# Fitting a minibinder to a LysR-type protein

How do you grip a surface where greasy patches lie among long, charged side chains? A binder has to cover the hydrocarbon while leaving nearby polar groups with partners or with water. That is the problem posed by our target, an HTH LysR-type domain-containing protein from Gammaproteobacteria.

Here is the target: MANWEGVSEFVAVAETNSFTGAANKLKTSVAQISRRVSALEERLAVKLLHRTTRKVSLTEAGQLYYQQCKNLVEGLELAELAVTQMQAEPKGLLKVTAPVTYGEMNLAPLLHQFIEKYPQVNLDLNLTNQKLDLIEQGVDVAIRLGRLQDSSLIAKRLSSRQLYVCASPAYLDRSGEPHTLSELSHHQCLVGTADYWHFKEQKREKSLRVSGRIKCNSGFALVDAAKRGLGLVQLPDYYVQEALDNGELVEVLTDYRDDREGIWALYPQNRNLSPKVRLLIDFLAENMN

And here is our 63-residue starting minibinder: GRDITVPEFWLLLADYDGSDFEAFKREQLAVIENNVKDPEQRRKLEEELRKFGEHVKNRDDEF

Structure prediction before any mutation:
Amino acid sequence: MANWEGVSEFVAVAETNSFTGAANKLKTSVAQISRRVSALEERLAVKLLHRTTRKVSLTEAGQLYYQQCKNLVEGLELAELAVTQMQAEPKGLLKVTAPVTYGEMNLAPLLHQFIEKYPQVNLDLNLTNQKLDLIEQGVDVAIRLGRLQDSSLIAKRLSSRQLYVCASPAYLDRSGEPHTLSELSHHQCLVGTADYWHFKEQKREKSLRVSGRIKCNSGFALVDAAKRGLGLVQLPDYYVQEALDNGELVEVLTDYRDDREGIWALYPQNRNLSPKVRLLIDFLAENMN
Amino acid sequence: GRDITVPEFWLLLADYDGSDFEAFKREQLAVIENNVKDPEQRRKLEEELRKFGEHVKNRDDEF
Repeated sequence: MANWEGVSEFVAVAETNSFTGAANKLKTSVAQISRRVSALEERLAVKLLHRTTRKVSLTEAGQLYYQQCKNLVEGLELAELAVTQMQAEPKGLLKVTAPVTYGEMNLAPLLHQFIEKYPQVNLDLNLTNQKLDLIEQGVDVAIRLGRLQDSSLIAKRLSSRQLYVCASPAYLDRSGEPHTLSELSHHQCLVGTADYWHFKEQKREKSLRVSGRIKCNSGFALVDAAKRGLGLVQLPDYYVQEALDNGELVEVLTDYRDDREGIWALYPQNRNLSPKVRLLIDFLAENMN
Repeated sequence: GRDITVPEFWLLLADYDGSDFEAFKREQLAVIENNVKDPEQRRKLEEELRKFGEHVKNRDDEF
């Protein structure tokens, strides 16, 4: 069984850079803080603080121990909140990040419904295509699209999206319809933020570099270019569904359509103990399709 | 024969199955060495392999 004595005191000293600050934070005496930190150092047989300076500073071992213990103390605090708030309404600031277009069109309405249901929750929604460091930025939940990289974050699949390759009928009449991936080198492939299009062939994922006369970081601008017959686009369903439904664009390469992309909620492991985060994830899982 | 074109090489790179990229990279470098005579074309294809490696590592999630 782990001995926690002195751990909270050490973390408080490290964070406030003083024994007095730690004593104020933990509502105890400087003598008590000093005694418990010294006992901790004795138990570990390691010096965590420099004893010879007028200012409090961490040793190399102290810095390593602090980084680990900070997370453990935070985790314990979250566990206590989860138990004490099991029957309470969720409250406080909920920080969410998501991609711009998906966030605006699909996610934001659901988040607004959530805070209507839980009026004590405040929302800070950051719509950006930049992949933020959730821990550094203090983000509670990130919505991400596509395929996830390995990380220490919890990932929950909320829904899926499809990538369609589309062109206008006029473009296809003039340039022909591609039926294989190799034919794409003879077409104007209008590229987004990356020059790679994604396909599935015989259940295998493929990433193929493509090229054309337009590169643009706006999916709706690319839709306009495709409608004007300037080339092919590959875009998520929520950009092109209206144009597909009304015949302004026609899907091509349908046998290669990548349908394995997810819409994911990412959050730090300890955030699933927070009622506002847990209830948000459940709400999104129930309402996204 | 003639050297592999850049678009042909893009199709070869698309066959990467998502596992053991270092082994795949060595295989593609061998393809370039064995099938491409022009030093400038070799340099172009090696650059395409490098770009592909960065894409696989840092895949853009939006489009």

Every structure and binding effect you will meet is a computational prediction, with no measurement behind it. Each design makes substitutions in the current lead, the best binder so far, and is compared with it.

## The helices and their neighboring loops

With Asp17Glu installed, the binder is predicted to bind about as well as before. Asp17, in a loop, only grazes target Arg204, while the longer glutamate forms a salt bridge with it. Competition from water may make that bridge worth little. We keep the starting design.

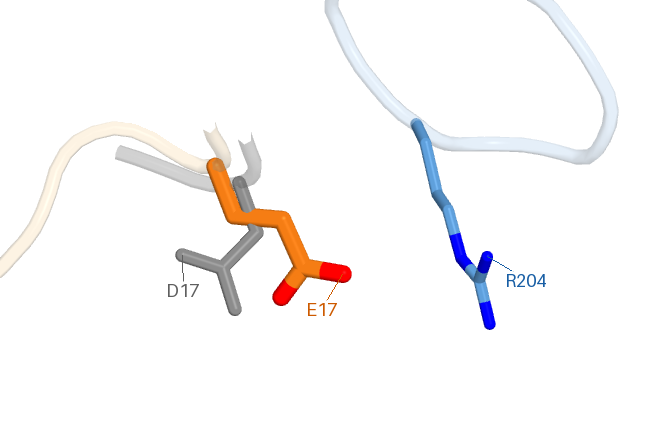
Asp17Glu beside target Arg204, with the old side chain gray, the new one orange and target residues blue. In every panel, a dashed line is a polar contact in that particular model; only those that persist from model to model count as bonds in the text.

There is reason to expect that Phe52Leu, in helix 3, weakens binding. Both residues rest against target Tyr196 and hydrogen-bond to it through their backbone, so the contacts don't explain the loss. Phe52 stays.

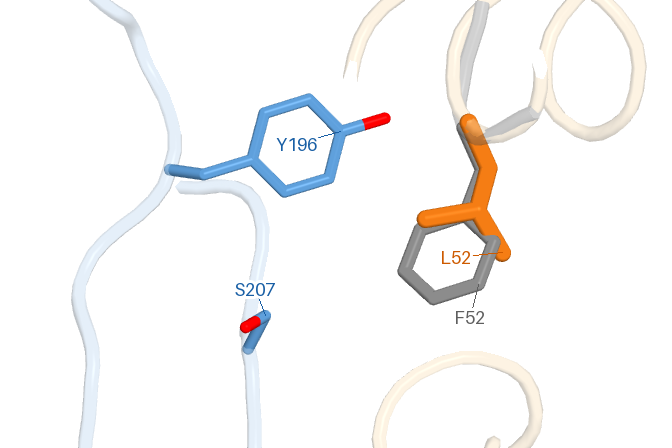
Phe52Leu with target Tyr196 and Ser207.

Let's talk about Leu11Gln, Asp15Asn and Glu48Phe. Together they are predicted to hurt binding badly. In the current lead, Leu11 of helix 1 nestles against target Leu181, Ser182 and Leu208, while Asp15 and Glu48 form salt bridges with target Lys206 and Arg209. The variant has no reliable pose, and we cannot apportion blame.

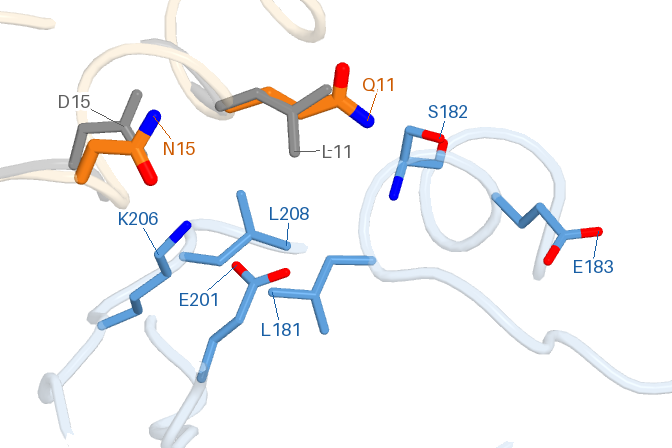
Leu11Gln and Asp15Asn, overlaid on the earlier pose, near target Leu181, Lys206 and Leu208.

Next come Trp10His, Glu48His and Phe63Met, whose predicted effect on binding is unfavorable. His10 keeps tryptophan's contact with target Arg209 but loses Val210, and His48 gives up the salt bridge. At the binder's tip, Met63 retains part of phenylalanine's broad footprint but misses target Gly192, Leu222 and Tyr239. Any of these losses could matter.

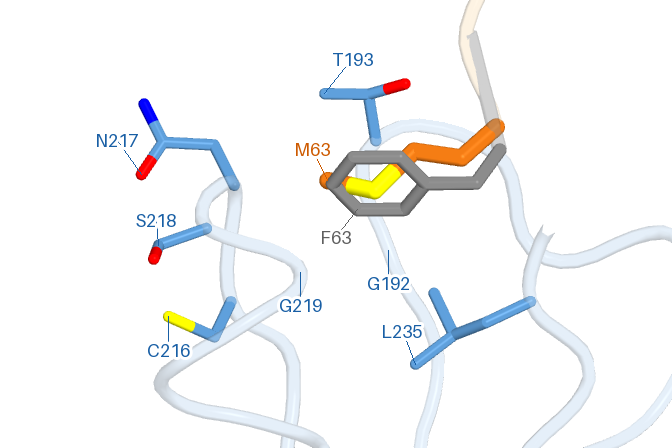
Phe63Met among target Thr193, Asn217, Ser218, Gly219 and Leu235.

The modeling suggests that Leu11Ser loosens binding relative to the current lead. No trustworthy pose emerges, but a small, polar serine probably cannot cover target Leu181 and Leu208 as leucine does. We stay with the starting design.

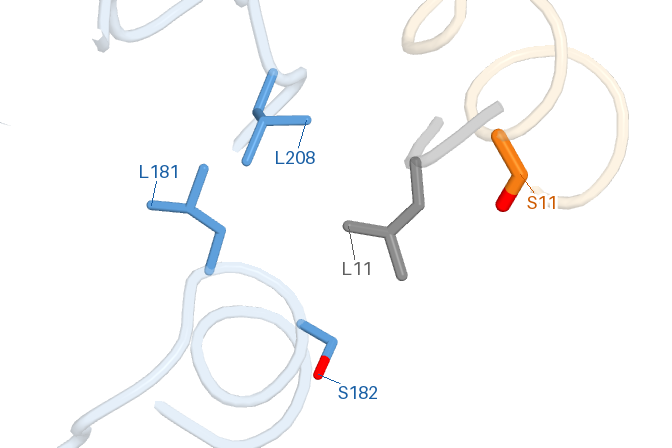
Leu11Ser with target Leu181, Ser182 and Leu208.

Bottom line on Trp10Arg with Phe63Glu: improved predicted binding. Arg10 leaves target Val210 but still lies against Arg209, despite their like charges, and adds a hydrogen bond to Ser211. Glu63 sheds phenylalanine's packing, making just a backbone hydrogen bond to target Tyr239, while binder Asp61 gains a bond to the backbone of target Arg147. Polar contacts may compensate, though neither substitution is isolated. Both enter the current lead.

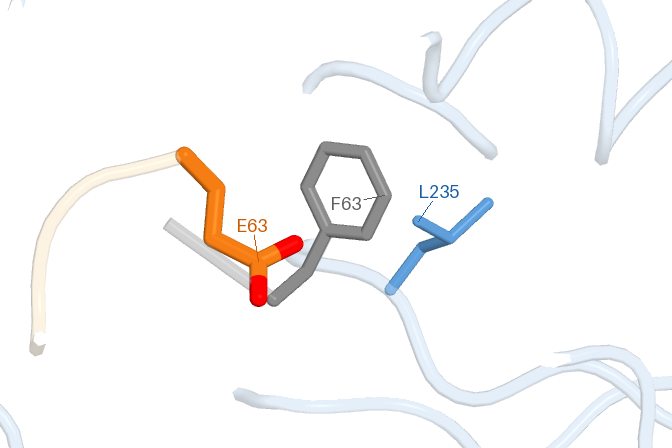
Phe63Glu near target Leu235, with the old binder overlaid on the new pose.

With Leu11Tyr and Arg59Thr installed, we expect a far inferior binder. Tyr11 keeps target Leu181 and hydrogen-bonds to Glu201, but loses Ser182 and Leu208. In the C-terminal tail, Thr59 trades arginine's packing against target Arg147 and His198 for contacts with Lys131 and Gln149. We keep neither.

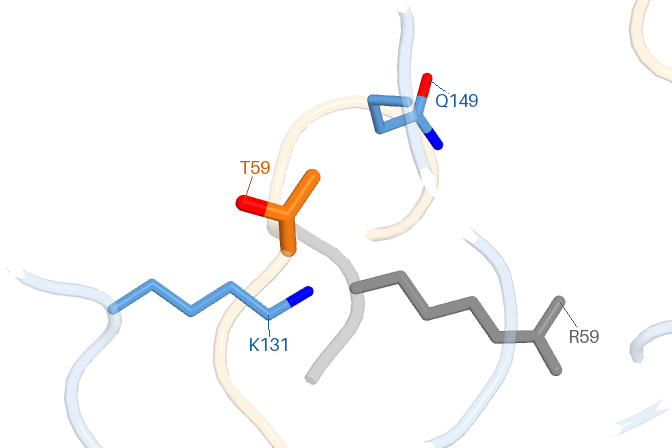
Arg59Thr near target Lys131 and Gln149, with the old binder overlaid on the new pose.

There is reason to expect that Leu11Tyr alone makes binding weaker. Again it reaches target Glu201 at the expense of Ser182 and Leu208, and the hydrogen bond apparently cannot replace leucine's fit. The drop is smaller than for the pair, suggesting that Arg59Thr adds a cost there.

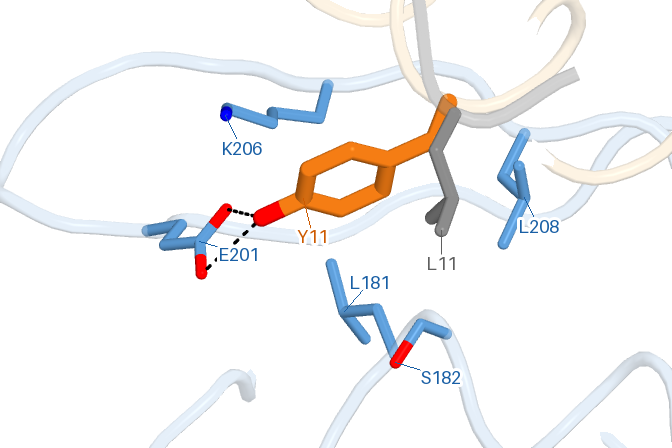
Leu11Tyr with target Leu181, Ser182, Glu201 and Leu208.

## The C-terminal tail

Let's talk about Glu62Gln. It is predicted to help binding. Glutamate only skims the target here, but glutamine settles against Pro99, Asn129, Lys131, Arg144 and Leu145, and hydrogen-bonds to the Leu145 backbone. A neutral amide is easier to bury and can donate a hydrogen bond, which may explain the gain. Neighboring Glu63 also picks up hydrogen bonds to target Thr193. Gln62 joins the current lead.

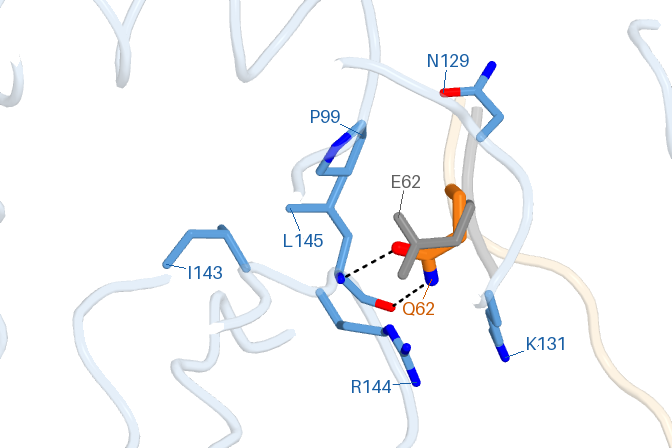
Glu62Gln among target Pro99, Asn129, Lys131, Arg144 and Leu145.

For Asp61Glu, the computed effect on binding is unfavorable. Aspartate sits against target Gly146 and bonds to the Arg147 backbone. Glutamate instead forms a salt bridge with target Arg144 and bonds to the Leu145 backbone, while Gln62 loses its own bond there and Arg59 loses its bridge to target Glu261. One extra methylene seems to unsettle the tail, so Asp61 stays.

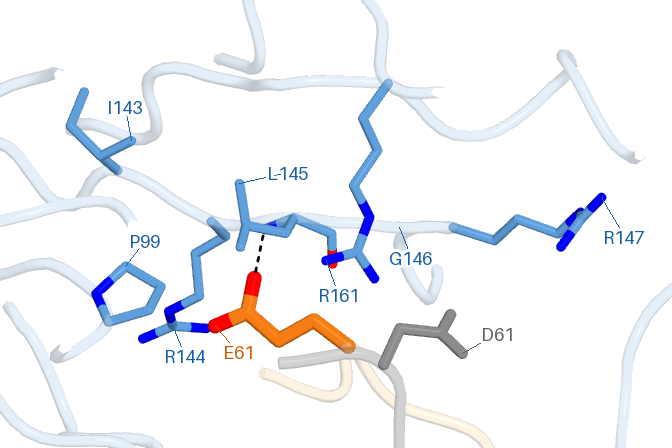
Asp61Glu with target Arg144, Leu145, Gly146 and Arg147.

The modeled complex suggests that Arg59Lys loosens binding. Arginine lies against target His198 and forms salt bridges with Glu205 and Glu261, whereas lysine merely brushes Arg147 and Gln149. The charge is unchanged, so the reach and flat shape of the guanidinium group probably matter. We keep arginine.

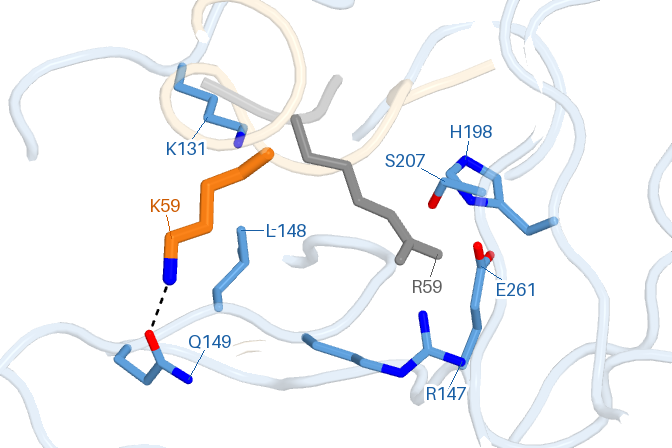
Arg59Lys with target Arg147, Gln149, His198 and Glu261.

## Where the helices and tail work together

Bottom line on Phe52Tyr, Asn58Arg and Glu63Ser: much poorer predicted binding. Tyr52 preserves the contacts with target Tyr196, and position 58 goes from grazing Gln149 to having no steady partner. Ser63 abandons glutamate's contacts with target Thr193, Asn217, Arg161 and Tyr238, and other tail contacts lapse too. A dislodged tip is a plausible cause, though unproven.

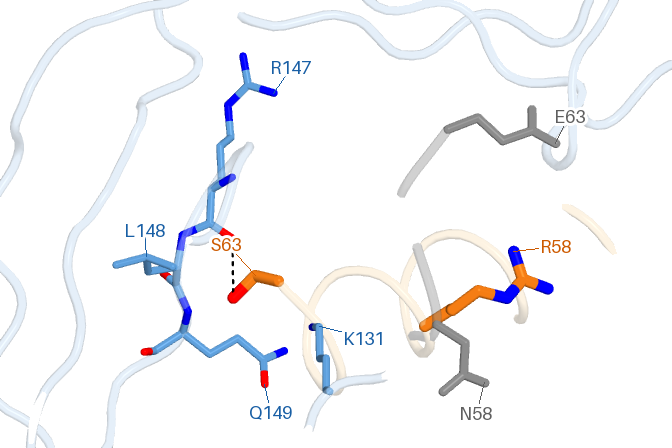
Glu63Ser and Asn58Arg near target Lys131, Arg147 and Gln149, with the old binder overlaid on the new pose.

With Glu48Ile, His55Ile and Arg59Phe installed, the binder is expected to prove markedly inferior. These hydrophobic residues replace the salt bridge to target Arg209, histidine's contacts with Tyr196 and Ser207, and arginine's bridges to Glu205 and Glu261. No dependable pose remains, perhaps because polar target groups are left without partners. The current lead stands.

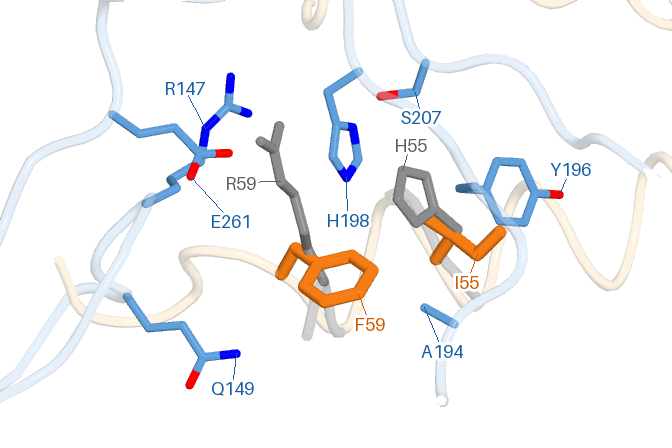
Arg59Phe and His55Ile, overlaid on the earlier pose, near target Tyr196, His198, Ser207 and Glu261.

There is reason to expect that Ile4Leu, Phe52Trp and Glu63Met together strengthen binding. Position 4 has no steady target contact either way. Trp52 keeps the backbone bond to target Tyr196 but loses the packing. Met63 gives up glutamate's hydrogen bonds to target Thr193, retains its own backbone bonds to Arg161 and Tyr238, and extends its packing to Gly192 and Ser218.

That fit may help, but Met63 also appears in an earlier design predicted to bind worse, and neither design isolates it. All three substitutions enter the current lead.

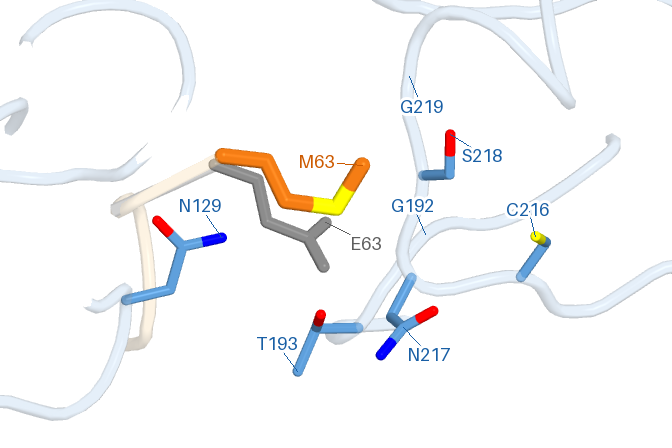
Glu63Met among target Gly192, Thr193, Asn217 and Ser218.

Let's talk about Leu11Val with His55Ser. The pair is predicted to hurt binding severely. Smaller side chains replace both the leucine on target Leu181 and Leu208 and the histidine on Tyr196, and no credible pose is found. Lost packing at either site could be responsible, so we keep neither.

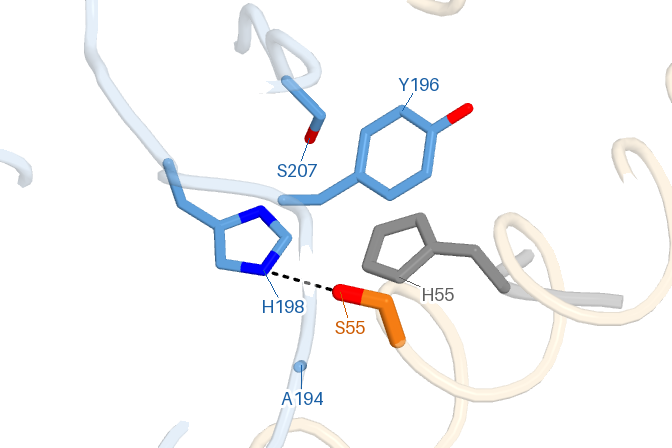
His55Ser with target Ala194, Tyr196, His198 and Ser207.

## What the target asks of a binder

The best design carries Ile4Leu, Trp10Arg, Phe52Trp, Glu62Gln and Phe63Met. It has a confidently modeled interface and is predicted to bind far better than the start.

Its sequence is: GRDLTVPEFRLLLADYDGSDFEAFKREQLAVIENNVKDPEQRRKLEEELRKWGEHVKNRDDQM

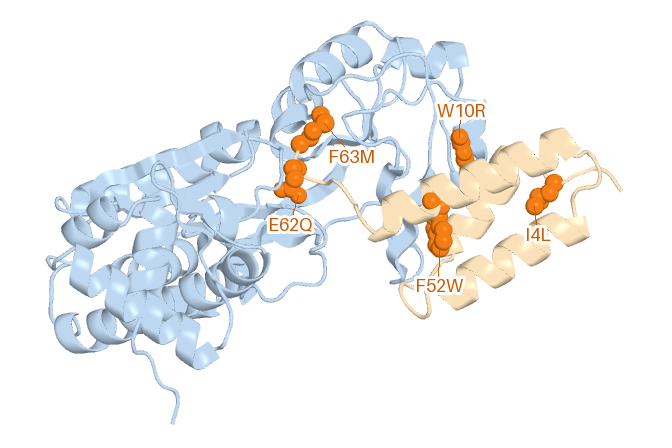
The final complex, with the target pale blue, the binder pale orange and side chains that differ from the start as orange spheres.

On helix 1, the predictions favor leucine at position 11, against target Leu181 and Leu208, over both serine and tyrosine. In the tail, they favor arginine at 59 reaching target Glu261, a short aspartate at 61, and a neutral glutamine at 62 bonding to the target's Leu145 backbone.

With less certainty, they favor an aromatic residue at 52 and histidine at 55 beside target Tyr196, arginine at 10 reaching Ser211, acids at 15 and 48 facing Lys206 and Arg209, and a long side chain at 63 near Thr193 and Asn217.

They argue against shrinking the packed side chains or replacing the polar contacts wholesale with hydrophobic ones. And they counsel caution with conservative swaps: lysine at 59 and glutamate at 61 preserve the charge, yet each weakens predicted binding.